Target, a TraR/DksA family transcriptional regulator from Roseateles (possibly a single domain of it): MDTSTNSQLASLRQSLESRLSALQAELLAAQRARGAAQDEPEAGDTKDLADRLQHDELDEAQVHRELGAMAAIEAALRRVDDGSYGDCIDCGEPVGLARLQLLPAASRCAACQGLHESRWSRRSE

Starting antibody Fv: VH: EVQLVQSGAEVKKPGESLKISCKGSGYSFTGSLIGWVRQMPGKGLEWMGIIRPYDSDTRYSPSFQGQVTISADKSISTAYLQWSSLKASDTAMYYCARIGTGLTIGGISIWGQGTMVTVSS VL: DIQMTQSPSTLSASVGDRVTITCRASQSIDDNLAWYQQRPGKAPKLLIYKASNLQSGVPSRFSGSGSGTEFTLTISSLQPDDFATYYCQHYDSSSRQATFGQGTKVEIK

This is the structural model for those sequences.
Amino acid sequence: MDTSTNSQLASLRQSLESRLSALQAELLAAQRARGAAQDEPEAGDTKDLADRLQHDELDEAQVHRELGAMAAIEAALRRVDDGSYGDCIDCGEPVGLARLQLLPAASRCAACQGLHESRWSRRSE
Amino acid sequence: EVQLVQSGAEVKKPGESLKISCKGSGYSFTGSLIGWVRQMPGKGLEWMGIIRPYDSDTRYSPSFQGQVTISADKSISTAYLQWSSLKASDTAMYYCARIGTGLTIGGISIWGQGTMVTVSS
Amino acid sequence: DIQMTQSPSTLSASVGDRVTITCRASQSIDDNLAWYQQRPGKAPKLLIYKASNLQSGVPSRFSGSGSGTEFTLTISSLQPDDFATYYCQHYDSSSRQATFGQGTKVEIK
Repeated sequence: MDTSTNSQLASLRQSLESRLSALQAELLAAQRARGAAQDEPEAGDTKDLADRLQHDELDEAQVHRELGAMAAIEAALRRVDDGSYGDCIDCGEPVGLARLQLLPAASRCAACQGLHESRWSRRSE
Repeated sequence: EVQLVQSGAEVKKPGESLKISCKGSGYSFTGSLIGWVRQMPGKGLEWMGIIRPYDSDTRYSPSFQGQVTISADKSISTAYLQWSSLKASDTAMYYCARIGTGLTIGGISIWGQGTMVTVSS
Repeated sequence: DIQMTQSPSTLSASVGDRVTITCRASQSIDDNLAWYQQRPGKAPKLLIYKASNLQSGVPSRFSGSGSGTEFTLTISSLQPDDFATYYCQHYDSSSRQATFGQGTKVEIK
């Protein structure tokens, strides 16, 4: 049974949307837990949420990682809309279905992701 | 925003050479392929060929093999279509297009605005 | 090479009509087919990709169906902006070749 490209894409889009919603809810719940009752409790766009959470002085490393994940998901959804989802942004080769099933927001094939991480690592220079 | 911007209209005589351009912006240029499409006046769309800017791997439609040259300069995010000797039958609108290879293969959502080439005596 | 044949070549219709355009491939192309709208003097606009996926920003009155060799673009209720030429297109990723149908012009009746 070949799952059609349409079904695979729809499933991946739903996964991205579900993960985005879950991250938004998680950050909003963390904001409420810190007693930010006077601020708007419902999320607006990602930028508004980011501004409020950084002012609340939550764990900055965790907030940074989660906001980065949301931005990556939003970028992936834009690639679905413009027809480039699943294309490696560096070399144009397919990212690969197996990789997208594990990491739906991945923008690079495994090879280019490895090169990208090498360029950003503290490789003594 | 993702864009392909083509060079301006050209009026040429038979036998002259021509190189028209297609510059990509708003995305990683090597992260997609660039195709070229001809449309003769009052006629349909014709596929000419495609280039992968990452390594300049180029594939021509059989109808256009040997008739044009497709190239790219990834350092300036630009693809090219060129003729060494134009014919009157080369009079047409030429579009460049961004071609994906991922899960949405088969759809071209990003097109250049077109370059009109007129070849007449 | 795969040939794509559209029918009809020209279609006269009125605002509000249901319009159906057919594209036939000379051999099976699975669901690797796209539909485009082109207005005079403009670049083609993607409507449907992978036979049935509606492109973002395209009105829901457009729909695509089919697989294998027979594909259909349907406009459920024709609007004034829909008088244009429509093309089907196949892209084969292994050869990196595309083929367009000859086009269907939808004209005001």

The site on the target combines helical residues (Thr5, Asn6, Leu9 and Val80 to Asp82) with a loop running from Gly83 to Pro94. In the starting model, the heavy chain CDRs follow this loop and reach Asp82, while the light chain, mainly through CDR-L2, meets the helices.

Every structure and every outcome described here is a computational prediction, with no measurement behind it. Numbering is sequential along each chain and follows no antibody scheme. Binder residues are marked heavy or light, and unmarked residues belong to the target. Each round applies its swaps to the working design, the best one so far.

Round 1 introduces heavy T30Y/T104W. Heavy Thr30 in CDR-H1 hydrogen-bonds to the backbones of Asp90 and Gly92, and heavy Thr104 in CDR-H3 rests on Gly83 and bonds to its backbone. The variant is predicted to bind far more weakly and is dropped. It yields no reliable model of the complex. Both swaps put a large ring where a small polar side chain meets the target backbone, so crowding at either position is plausible.

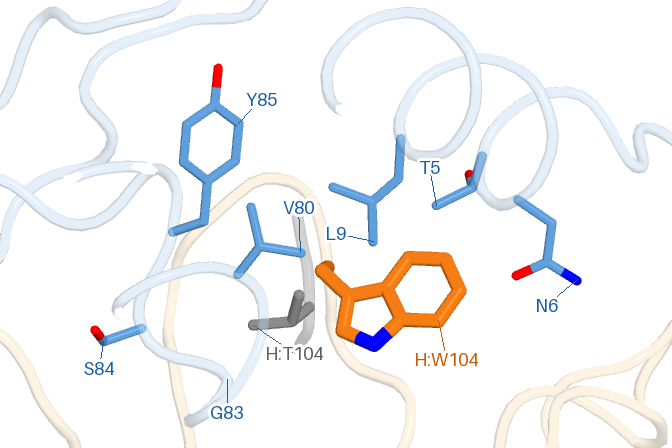
Heavy T104W with target Leu9, Val80, Gly83 and Tyr85; in close-ups the old side chain is gray, the new one orange and the target's residues blue. Only one of the repeated predictions is pictured each time, with dashes for its possible hydrogen bonds; only those that persist from model to model count as bonds in the text.

Round 2 combines heavy G31T with light N53R. Heavy Gly31 in CDR-H1 grazes the loop from Asp87 to Gly92, while light Asn53 in CDR-L2 lies against Asn6 and hydrogen-bonds to it. The modelled interface deteriorates sharply, and the working design stays. With no dependable pose, the cause is open: threonine may not fit so near the loop, or the long arginine may fail to replace a short amide pairing.

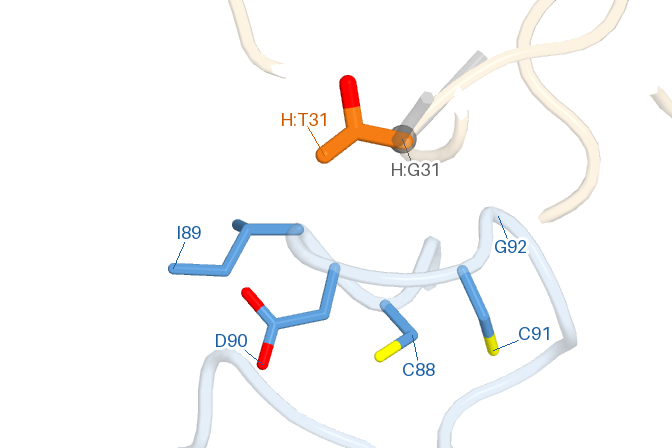
Heavy G31T beside target Cys88 to Gly92.

In round 3 the swaps are heavy G31A/G102D. The first adds only a methyl group beside the loop, and the second replaces a CDR-H3 glycine whose backbone hydrogen-bonds to Asp87. This pair is computed to be strongly unfavorable and is discarded. The Fv again cannot be placed with confidence. An aspartate next to Asp87 would invite repulsion, and either glycine may be needed for its small size or backbone freedom.

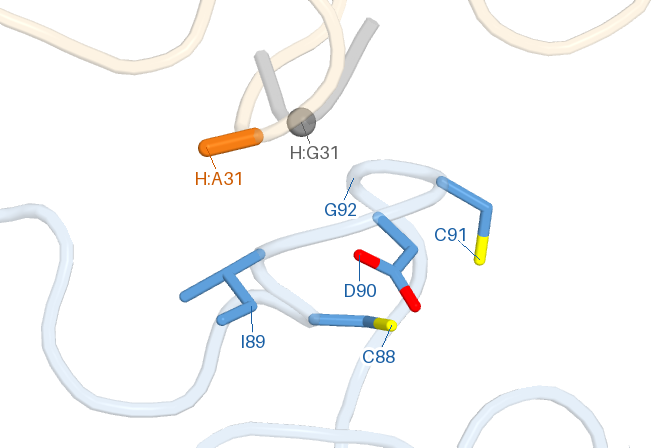
Heavy G31A with target Ile89, Asp90, Cys91 and Gly92.

Round 4 tests heavy R98Y/G102H, at the CDR-H3 arginine that forms a salt bridge with Asp82 and at the glycine bonded to Asp87. The result is expected to be a much weaker binder and is not kept. No trustworthy pose emerges. Tyrosine cannot supply the positive charge that Asp82 pairs with. Heavy position 102 has now fared badly with two dissimilar side chains, which suggests a need for glycine more than a charge effect alone.

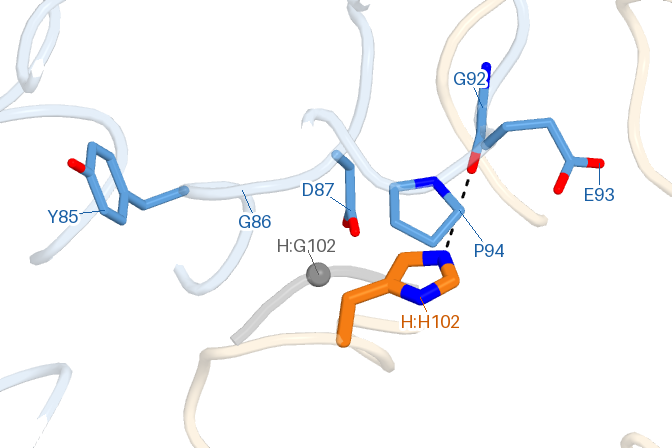
Heavy G102H near target Tyr85, Asp87, Gly92 and Pro94.

Heavy R98L/L103G follows in round 5. Besides the partner of Asp82, it alters heavy Leu103, which nestles against Tyr85 and Leu100 and shares a main-chain hydrogen bond with Tyr85. By the score it is far inferior, so nothing carries forward. The model settles on no convincing arrangement. Removing a salt bridge and a hydrophobic anchor together probably leaves CDR-H3 with too little grip.

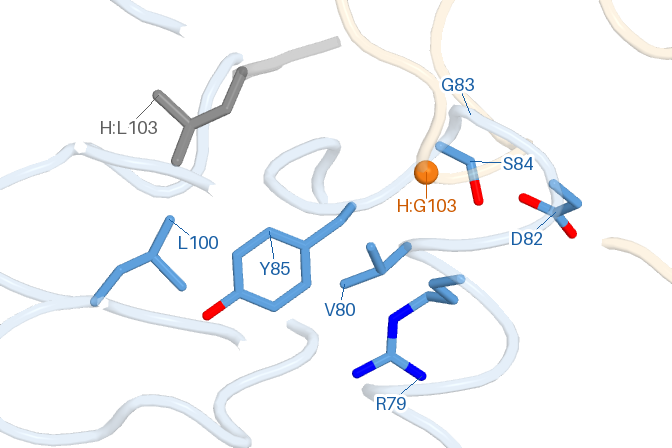
Heavy L103G, laid onto the earlier design's pose, with target Val80, Tyr85 and Leu100.

Round 6 pairs heavy G31Q, at the glycine skirting the loop, with light S56A, at a CDR-L2 serine that touches Asp81. Predicted binding is much weaker, and the pair is rejected. Once more the pose is unresolved. The light swap removes only a hydroxyl, so suspicion falls on heavy position 31. Threonine, alanine and glutamine there have all accompanied a collapse, as if no side chain fits, although none is tested alone.

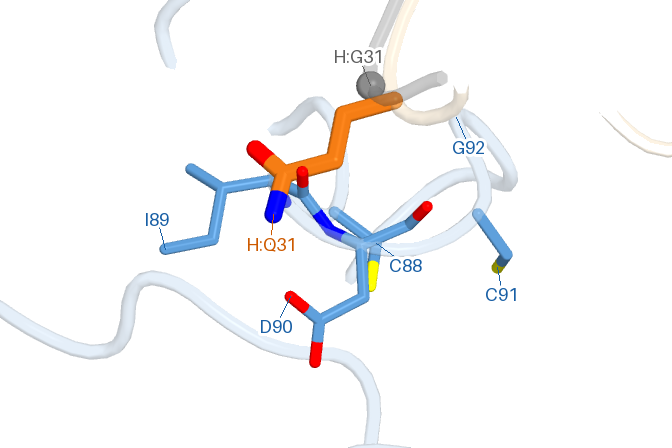
Heavy G31Q, laid onto the earlier design's pose, beside target Cys88 to Gly92.

Round 7 makes heavy S28R and light D31P. Heavy Ser28 in CDR-H1 contacts Ile89 and hydrogen-bonds to its backbone, and light Asp31 in CDR-L1 only brushes Ser4 to Asn6. The modelled interface is about as good as before, and the starting sequence remains the working design. Heavy Arg28 keeps the Ile89 contact and gains a salt bridge with Asp90, but gives up the hydrogen bond and approaches the like-charged Arg108. These effects may cancel. Light Pro31 hardly reaches the target.

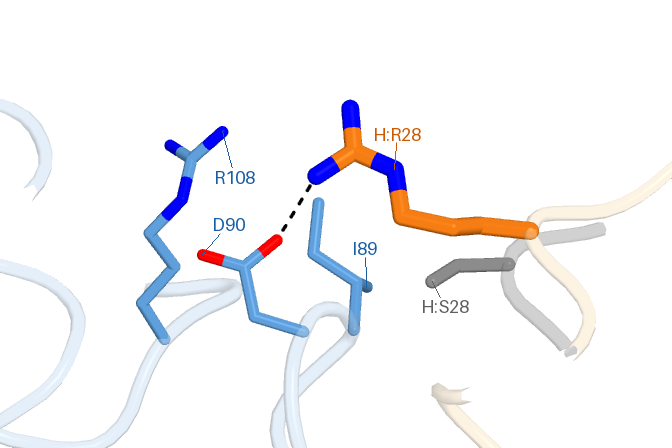
Heavy S28R with target Ile89, Asp90 and Arg108.

Round 8 brings heavy Y54F/I105V. Heavy Tyr54 in CDR-H2 leans on Cys91, whereas heavy Ile105 in CDR-H3 has no lasting contact with the target. The variant is predicted to bind more tightly and becomes the working design. Heavy Phe54 covers Asp90 as well as Cys91, heavy Val105 stays clear of the target, and light Gln55 loses a hydrogen bond to the Asp81 backbone. The ring may sit better without a hydroxyl that had no target partner, but an indirect effect of the valine cannot be excluded.

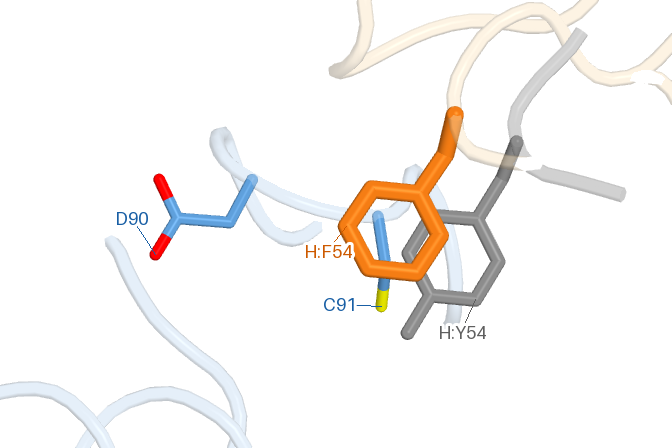
Heavy Y54F against target Asp90 and Cys91.

Round 9 tries heavy F54W/R98H. The phenylalanine lies on Asp90 and Cys91, and the arginine holds Asp82 by both a salt bridge and a bond to its backbone. The change is computed to be highly unfavorable and is set aside. No credible complex is obtained. Tryptophan may be too large, but histidine, being short and mostly neutral, also fits a pattern: every replacement of heavy Arg98 removes the charge facing Asp82 and coincides with loss of the pose.

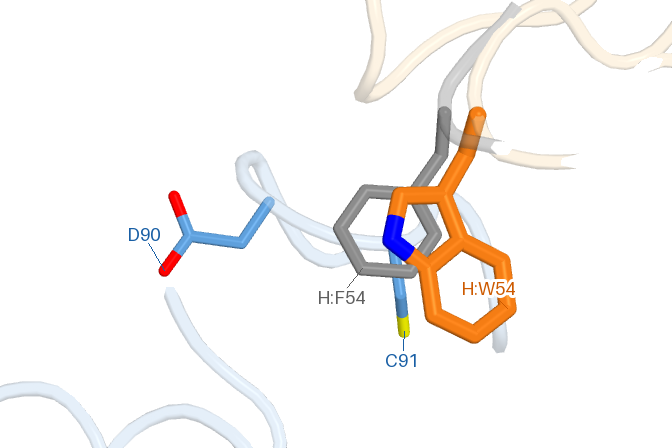
Heavy F54W with target Asp90 and Cys91.

In round 10, heavy L33P/T104G replaces a CDR-H1 leucine at the edge of Gly92 and the threonine bonded to Gly83. Predicted binding is essentially unchanged, and the working design is retained. Neither new residue keeps a steady target contact, and the pose shifts. Heavy Thr101 and Gly102 now make main-chain bonds with Gly83, while heavy Thr101 lets go of Gly92 and Pro94. The rearrangement appears to compensate, suggesting that the threonine at heavy position 104 is dispensable.

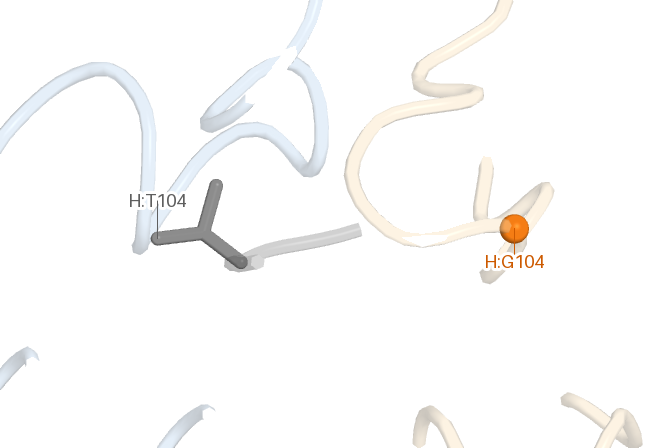
Heavy T104G, with the old binder laid onto the new pose and no target residue close enough to be drawn.

Round 11 applies heavy T104F/V105G to the same Gly83 contact and to its neighbor, which has no steady hold on the target. The modelled interface improves, and both swaps are adopted. Heavy Phe104 spreads across Leu9, Val80, Gly83 and Tyr85. Heavy Thr101 trades its bonds with Asp87 and Gly92 for bonds to the Gly83 and Tyr85 backbones. Covering this nonpolar patch is a likely benefit, and heavy Gly105, though not in contact, may give CDR-H3 the freedom to place the ring.

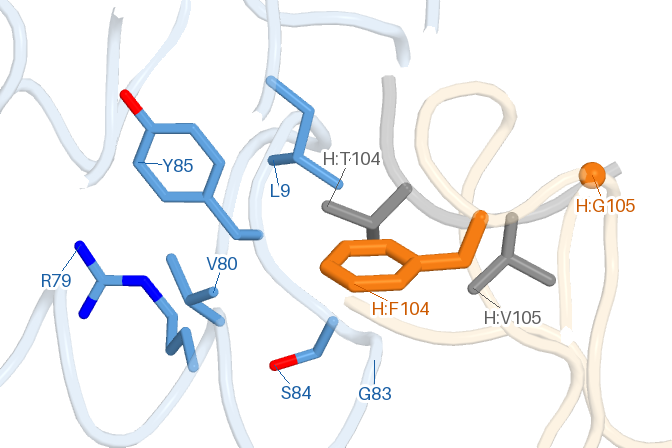
Heavy T104F/V105G with target Leu9, Val80, Gly83 and Tyr85.

Round 12 consists of heavy F104Y and light S56Y. The phenylalanine covers the nonpolar patch, and the serine now only skims Asp81. This variant is inferior by the score and is not taken up. Heavy Tyr104 hydrogen-bonds to the Val80 backbone and still touches Gly83, but leaves Leu9 and Tyr85. Light Tyr56 settles against Asp81, and heavy Thr101 returns to Asp87. Satisfying the new hydroxyl may draw the ring off the patch, though the light swap could also be responsible.

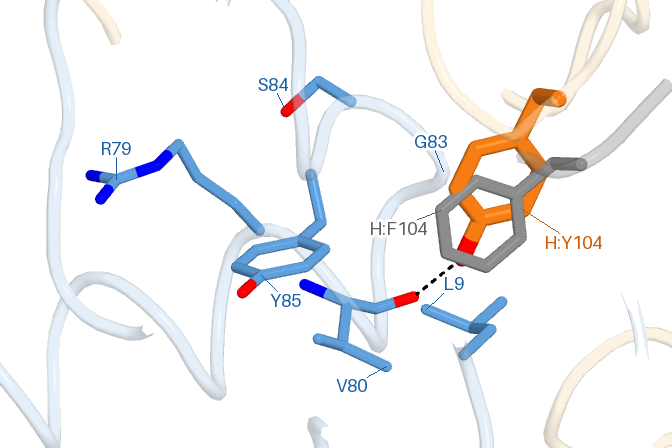
Heavy F104Y with target Leu9, Val80, Gly83 and Tyr85.

Round 13 joins heavy F104L to light Q55F. The heavy ring spans Leu9, Val80, Gly83 and Tyr85, and light Gln55 in CDR-L2 is, in this working design, again bonded to the Asp81 backbone. The variant is expected to be a stronger binder and takes over as the working design. The pose shifts, with heavy Leu104 touching only Gly83 and light Phe55 lying on Asp82 and Gly83. Heavy Thr101 regains Asp87, heavy Arg52 presses against Glu93, and heavy Ser28 leaves Ile89. Glycine leaves the backbone exposed, so Gly83 may suit two nonpolar partners, but their contributions cannot be separated.

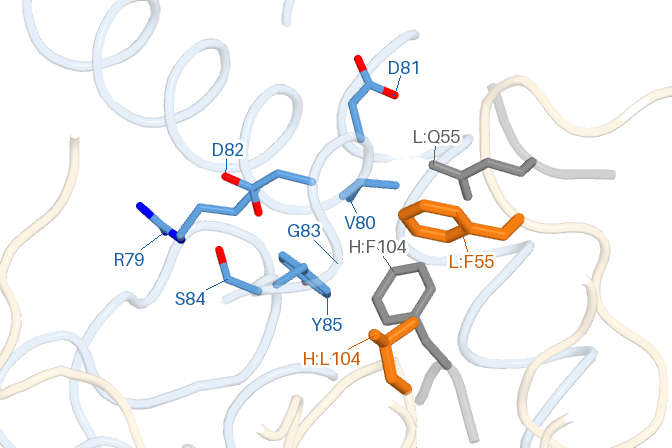
Heavy F104L and light Q55F around target Val80, Asp81, Asp82 and Gly83.

Round 14 makes heavy L104F/G106P, at the leucine on Gly83 and at a CDR-H3 glycine with no persistent target contact. The modelled interface deteriorates greatly, and the working design stands. Heavy Phe104 reaches Leu9, Val80 and Gly83, while heavy Leu103 loses Val80 and heavy Ser28 recovers Ile89. These contacts do not explain so large a drop. Since phenylalanine was part of the gain in round 11, proline may be straining CDR-H3, or the ring may be less welcome alongside light Phe55.

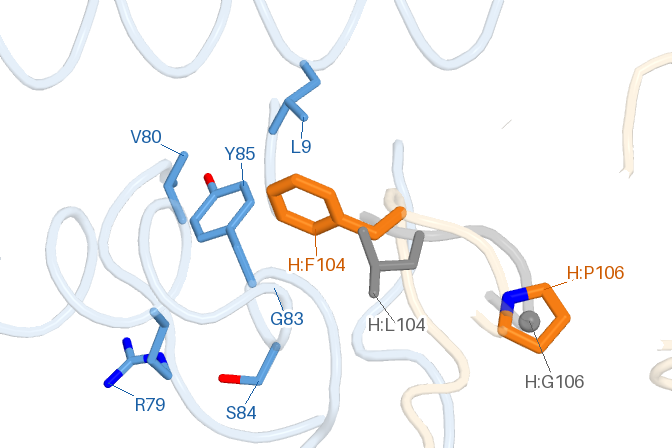
Heavy L104F/G106P with target Leu9, Val80, Gly83 and Tyr85.

The best design overall comes from round 13 and differs from the start by heavy Y54F/T104L/I105G and light Q55F. It is predicted to bind far more tightly than the starting Fv, although confidence in its modelled interface is only moderate.

Best design: VH: EVQLVQSGAEVKKPGESLKISCKGSGYSFTGSLIGWVRQMPGKGLEWMGIIRPFDSDTRYSPSFQGQVTISADKSISTAYLQWSSLKASDTAMYYCARIGTGLLGGGISIWGQGTMVTVSS VL: DIQMTQSPSTLSASVGDRVTITCRASQSIDDNLAWYQQRPGKAPKLLIYKASNLFSGVPSRFSGSGSGTEFTLTISSLQPDDFATYYCQHYDSSSRQATFGQGTKVEIK

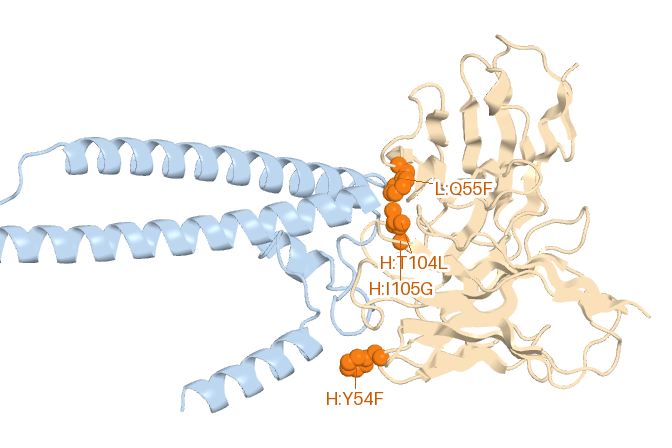
The whole final complex, with the target in pale blue, the binder in pale orange and the side chains that differ from the start as orange spheres.

The predictions favor a binder that answers the target's acidic residues and follows its loop backbone closely. Heavy Arg98 pairs with Asp82, and heavy Arg52 and light Arg96 pair with Glu93. Small polar residues supply hydrogen bonds: heavy Thr30 to the Asp90 backbone, heavy Thr101 to Asp87 and Gly92, and light Ser52 and Asn53 to Asn6. Glycine is favored at heavy positions 31 and 102, where the chains come close.

Elsewhere the favored side chains are nonpolar: leucine at heavy 103 for Leu9, Val80 and Tyr85, phenylalanine at heavy 54 over Asp90 and Cys91, and leucine at heavy 104 with phenylalanine at light 55 around Gly83. Glycine at heavy 105 accompanies this arrangement. The models argue against removing the charge at heavy 98, adding side chains at heavy 31 or 102, and, more tentatively, placing tyrosine or tryptophan at heavy 104 or proline at heavy 106. Because all swaps come in pairs, these preferences are firmest where several variants agree.